# Redesigning a minibinder against an ArsR-type helix-turn-helix protein

The target was an HTH ArsR-type domain-containing protein from Alphaproteobacteria, possibly just one domain of it.

Target sequence: MRHEPDIAPIAALVGDPARAAMLTPLMDGCALTTGELAREAGVTAQTALGHLTKMDEAGLLVRRKQGRHRYVATTPRSTAN

Its binding site was a largely nonpolar helical surface edged by loops, and the binder was a helical protein of 80 residues.

Starting binder: MSDKELKKIGKKILSLIKKRKSKKAVRKALKKNFSPREQKKFMEQYPEIPKIVSKYKSKRKAVAVIANILKLIIQKDEQQ

Backbone model:
């Protein structure tokens, strides 16, 4: 049943209200846990994880372990010569 | 391109949206930093962007949305 343009998935991915709320502090340079991002978006941690998975699959995020905690940050584009 | 630069361009585009400037003006704002192919990809997304950002009262959230749309376009272009 998909008859809509295929070219709009980027805007739909990023324009989701919860995902946009999470991306905001990440674009400011914060590294946050899933629980912190869930609070930013006003959703459960389970829901936040689903959103983060979609954004991670799209290449927007990196996940890092620091001790026992996993932090999320935006994917850096730091290809310096 | 850094996240800081992407946010700067996103702020420019948000300003053009709020002033109800033309699609031409928006594409012109991309010319300095984006290839014609990247510009085309962004303008294909553009009809949805004012609809999305009009819902946000937070400038930071709207800018983050536009900046990340630009970021994904650059990333997908580099994979070719």
């Amino acid at each position: 049943m998909r008859h809509e343009p295929d070219i709009a998935p980027i805007a739909a991915l990023v324009g989701d209200p919860a995902r946009a709320a999470m991306l905001t502090p990440l674009m400011d340079g914060c590294a946050l846990t899933t629980g912190e991002l869930a609070r930013e978006a006003g959703v459960t941690a389970q829901t936040a994880l689903g959103h983060l998975t979609k954004m991670d699959e799209a290449g927007l995020l990196v996940r890092r372990k620091q001790g026992r905690h996993r932090y999320v940050a935006t994917t850096p584009r730091s290809t310096a010569n | 391109m850094s996240d800081k630069e992407l946010k700067k361009i996103g702020k420019k585009i948000l300003s053009l949206i709020k002033k109800r400037k033309s699609k031409k003006a928006v594409r012109k704002a991309l010319k300095k930093n984006f290839s014609p192919r990247e510009q085309k990809k962004f303008m294909e997304q553009y009809p949805e962007i004012p609809k999305i950002v009009s819902k946000y009262k937070s400038k930071r959230k709207a800018v983050a949305v536009i900046a990340n749309i630009l970021k994904l376009i650059i990333q997908k272009d580099e994979q070719q």

Target I10, V14, L23, M27 and L60 lay within the site, with D28 and the T74 to R77 stretch alongside. All structures and binding outcomes here came from computer prediction, not laboratory measurement. Each design changed the best binder so far, called the parent.

## Helix 4 and the helices beside it

The first design combined D3->L + K61->R + A64->Q. In binder helix 1, D3 had touched target M27 and hydrogen-bonded to T74. In helix 4, K61 had rested on target A20 and A21, and A64 on target T24. Predicted binding was far weaker, with no reliable placement of the binder. A lost hydrogen bond or crowding may have contributed, but the changes could not be judged separately.

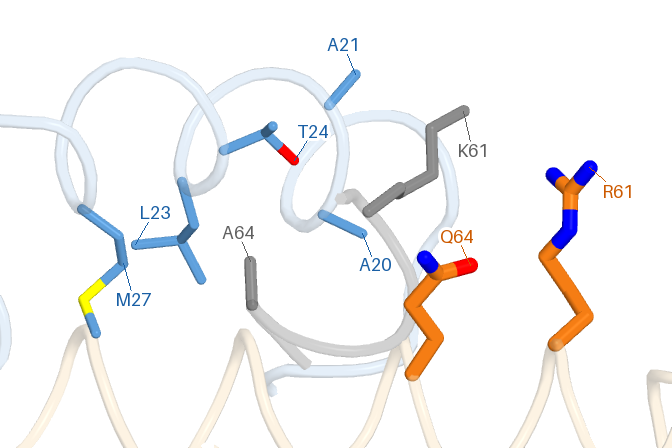
K61->R and A64->Q overlaid on the parent's pose, with old side chains gray, new ones orange, and target A20, A21, T24 and their neighbors blue. In every panel, a dashed line is a polar contact in that particular model; the text counts only contacts that most of the models share.

L72->N replaced a helix 4 leucine nestled against target I10, A58 and L60. Predicted affinity fell sharply, and the bound arrangement became uncertain. An amide in this nonpolar patch would probably give up water without finding hydrogen-bond partners in return.

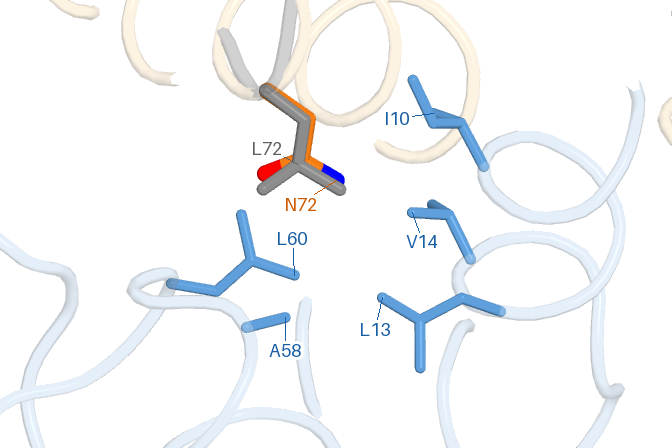
L72->N overlaid on the parent's pose, near target I10, A58 and L60.

Next came K7->L + I52->V + I69->L + I74->S. Binder K7 had touched target M27, hydrogen-bonded to its backbone and formed a salt bridge with D28. Binder I52 had met target A11 and G15, I69 target I10, A11 and V14, and I74 target R77. This was a much poorer predicted binder. No dependable complex emerged, so the loss of K7's polar bonds was only one possible cause.

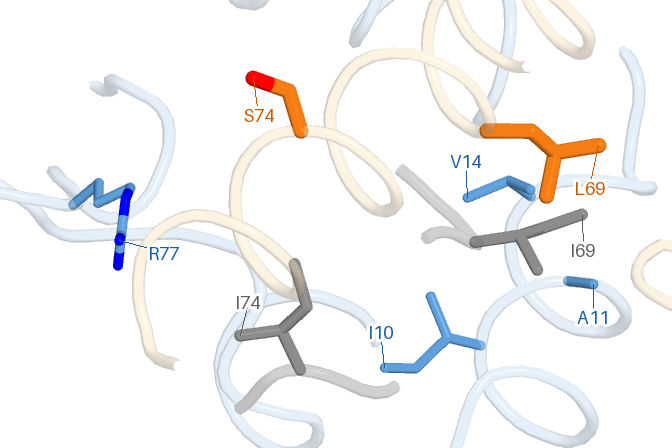
I69->L and I74->S with target I10, A11, V14 and R77.

K61->F put an aromatic ring in place of the lysine lying over target A20 and A21. The change was computed to be strongly unfavorable and left the binder's position unresolved. A rigid ring may have fitted this surface less easily than a flexible, charged chain.

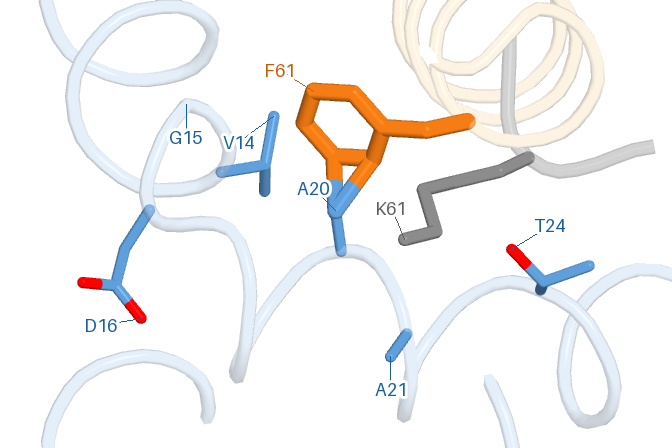
K61->F near target A20, A21 and T24.

In binder helix 3, Q45->M replaced a glutamine that had touched target I10 and hydrogen-bonded to the backbone of A11. Predicted binding was weaker. Methionine lay against target I7, I10 and A11 without that bond, and binder K61 lost target A20. With contacts both gained and lost, the cause was unclear.

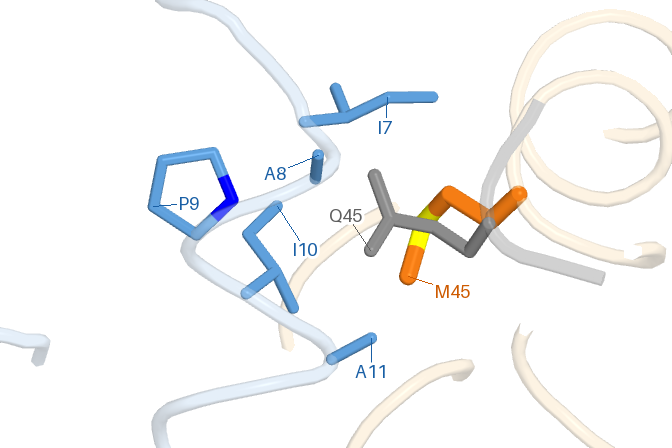
Q45->M with target I7, I10 and A11.

## The nonpolar center and its borders

The following design was I9->V + P47->D + N68->V. Binder I9 and P47 had made no lasting contact, while N68, in helix 4, had sat among target V14, L23, M27 and L60. Predicted affinity rose, and this became the parent. V68 kept the same neighbors and binder A64 gained target M27, although binder Q45 and I69 lost contacts. Matching a nonpolar side chain to nonpolar surroundings was a plausible reason, but N68->V was never tested alone.

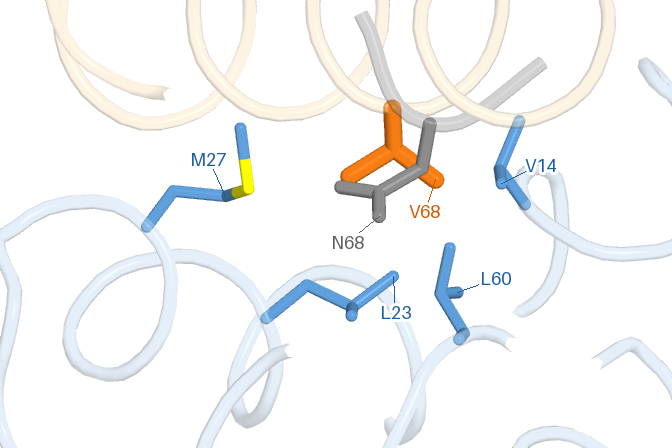
N68->V among target V14, L23, M27 and L60.

K61->H again replaced the lysine over target A20 and A21. The result was a poorer predicted binder. Histidine touched target A21 and T24, while target M27 lost its hydrogen bond from binder K7 and its contact with binder A64. The ring may have disturbed the seating of nearby side chains.

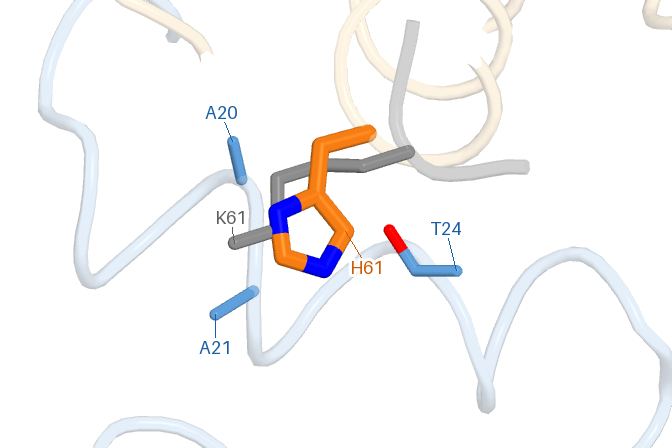
K61->H with target A20, A21 and T24.

Q45->L + E48->Q + A64->T + Q75->R spanned helices 3 and 4. In the parent, Q45 had only grazed target I10, A64 had touched target T24 and M27, and E48 and Q75 had no regular partners. Predicted binding was stronger, and all four changes were carried forward.

Binder L45 now lay against target I7 and I10, Q48 brushed target A11, and T64 added target L23. Binder R75 hydrogen-bonded to the backbone of target G59. It also approached the like-charged target R77, which formed a salt bridge with binder E78. Fuller packing and the added polar bonds could both have helped, though no single change could be credited.

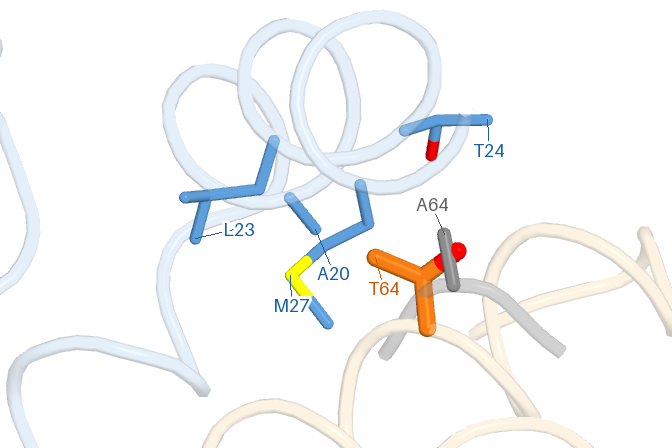
A64->T with target L23, T24 and M27.

## The edge around target T74 to R77

I74->V shortened a helix 4 side chain that had leaned on target R77. Predicted affinity was essentially unchanged, and the parent was kept. Valine made no lasting contact, while binder K55 gained a hydrogen bond to the backbone of target G15. The isoleucine contact appeared dispensable.

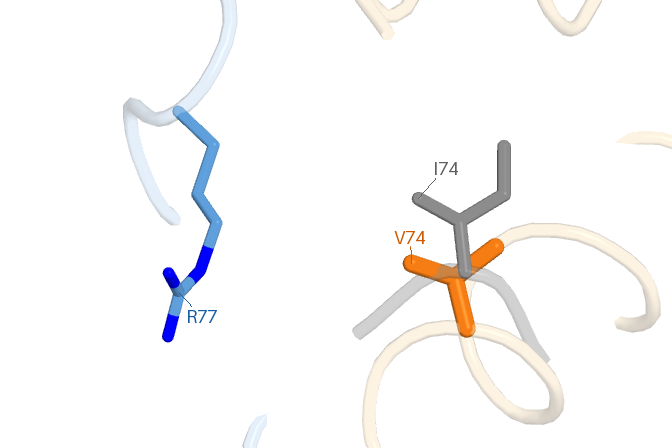
I74->V beside target R77.

E78->H removed the binder glutamate paired with target R77. The change was computed to be roughly neutral and was not adopted. Histidine only brushed target A80. The salt bridge was probably worth little, as is common where water competes for exposed charges.

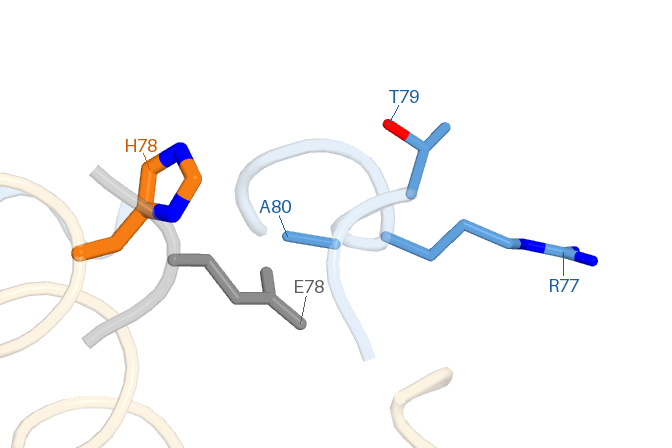
E78->H with target R77, T79 and A80.

Another design combined D3->N + K71->L + L72->A + R75->K. Binder D3 had contacted target M27 and T74, and K71 target L60 and the T75 backbone. Binder L72 had touched target I10, A58 and L60, and R75 target G59. Predicted binding stayed about level, so the parent remained.

Binder A72 kept only target I10, but L71 spread over target M27, L60, T74 and P76. Binder N3 and K75 hydrogen-bonded to the target backbone at T74 and T75, respectively. New contacts along this edge may have offset the smaller side chain at 72.

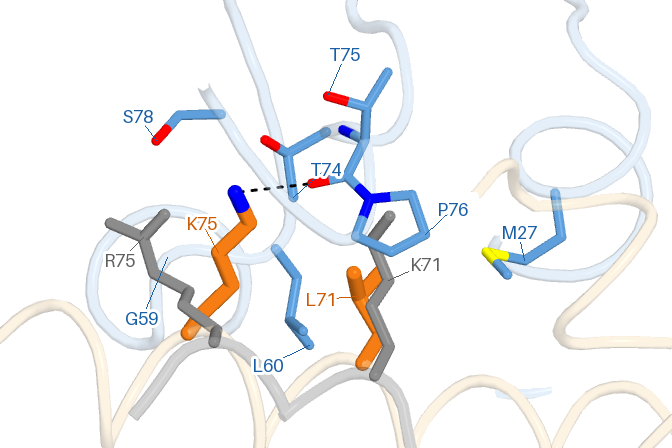
K71->L and R75->K with target M27, L60 and T74 to P76.

## Along the face of helix 4

K61->F was tried on the current parent, where the lysine touched target A21. Predicted affinity fell. Phenylalanine met target A21 and T24, while binder K7 lost its hydrogen bond to target M27 and binder E78 lost its salt bridge. As with histidine, a ring here seemed to unsettle contacts elsewhere.

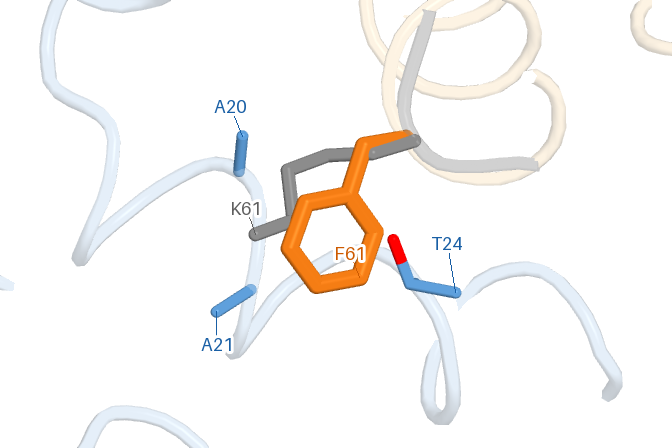
K61->F with target A20, A21 and T24.

In L72->F + K76->E + E78->L, the old leucine had touched target I10, A58 and L60, the lysine had no regular partner, and the glutamate had paired with target R77. The combination was computed to be unfavorable. Binder F72 met target I7, I10 and L60, E76 grazed target P5 and I7, and L78 found no lasting contact. Binder L45 and I69 both lost target I10, perhaps displaced by the larger ring, although the other changes could also have mattered.

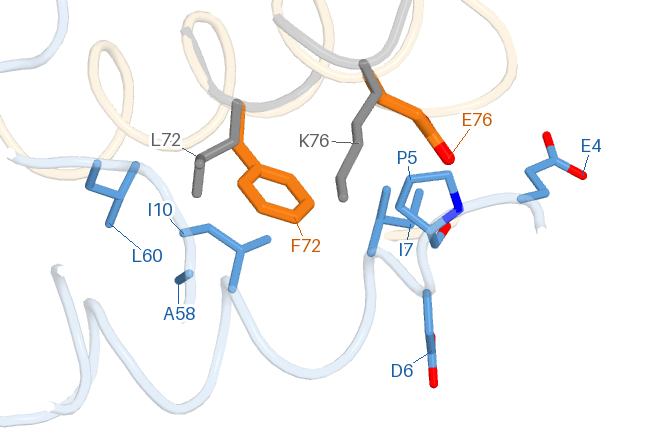
L72->F and K76->E near target P5, I7, I10 and L60.

A67->N enlarged a residue that had only skimmed target M27. Predicted binding was much weaker. Asparagine touched M27 just as lightly, but binder D3 lost target M27 and T74, and binder K7 lost its hydrogen bond to the M27 backbone. The small alanine probably left room for helix 1 to settle against the target.

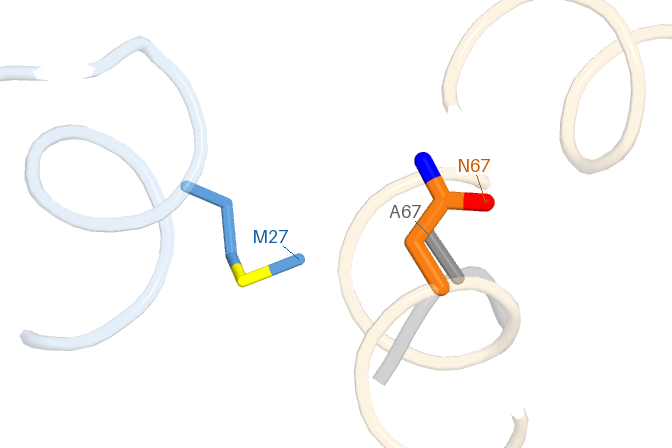
A67->N beside target M27.

K76->V replaced a lysine near the end of helix 4 that had no persistent target contact. This was a better predicted binder and became the parent. Valine lightly touched target P5, D6, I7 and I10, and binder K55 gained a hydrogen bond to the backbone of target G15. A compact nonpolar group may have suited this mostly nonpolar corner, though such faint contacts explained the gain only partly.

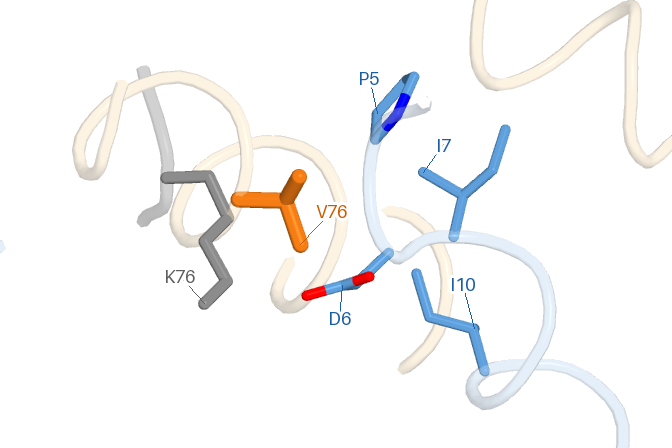
K76->V with target P5, D6, I7 and I10.

K61->H was then made in this parent, whose lysine still rested on target A21. Predicted affinity fell. Histidine touched target A21 and T24, while binder T64 gained a hydrogen bond to target T24 but lost target M27. Once more, a ring reaching toward T24 appeared to cost contact at M27.

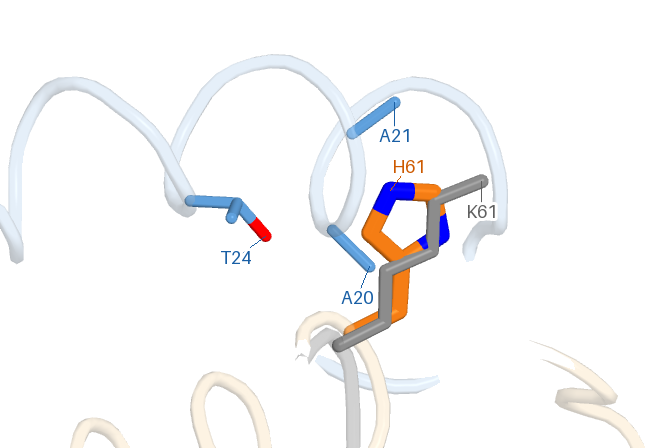
K61->H near target A20, A21 and T24.

## Both flanks of the site

L45->F + Y56->N + K71->H + L72->V reached across the interface. Binder L45 had touched target I7 and I10. Y56, in a binder loop, had covered target P17 and A20 and hydrogen-bonded to the V14 and G15 backbone. Binder K71 had contacted target L60 and T75, and L72 target I10 and L60.

Predicted binding was far weaker, and the binder shifted on the target. Binder F45 met target I7, A8 and A11, H71 met target T74 and P76, V72 kept only target I10, and N56 hardly reached the surface. Binder V68 and I69 also lost contacts. Shortening residues 56 and 72 may have loosened the fit, but neither change was isolated.

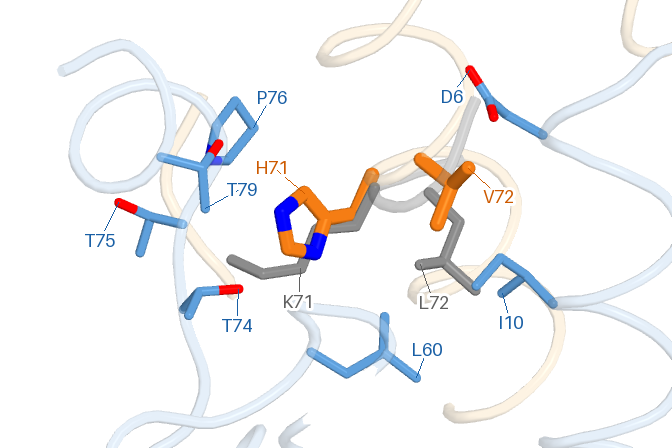
K71->H and L72->V with target I10, L60, T74 and P76.

## The whole interface

The best design was the one produced by K76->V, a far better predicted binder than the start, with a confidently modelled interface. It carried I9->V + Q45->L + P47->D + E48->Q + A64->T + N68->V + Q75->R + K76->V.

Final binder: MSDKELKKVGKKILSLIKKRKSKKAVRKALKKNFSPREQKKFMELYDQIPKIVSKYKSKRKAVTVIAVILKLIIRVDEQQ

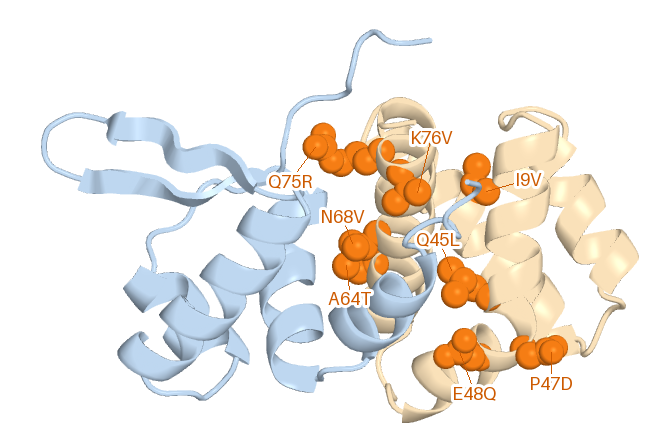
The final complex, with the target pale blue, the binder pale orange and side chains that differ from the start as orange spheres.

The predictions favored an aliphatic binder face, with L45, V65, V68, I69 and L72 covering target I7, I10, V14, L23, M27 and L60. Binder T64 extended that face, and valine was preferred to lysine at 76, the only gain traced to a single change. Around this center, binder D3, K7, K55, Y56 and K71 supplied hydrogen bonds, mostly to the target backbone, while binder K7 and R60 paired with target D28. Binder positions 74 and 78 tolerated valine and histidine, respectively.

The predictions also favored keeping a flexible lysine at binder position 61 and a small alanine at 67. They disfavored rings at 61, asparagine at 67 or 72 and, in the starting binder, methionine at 45. Shrinking L72 was tolerated only alongside other changes that added contacts nearby.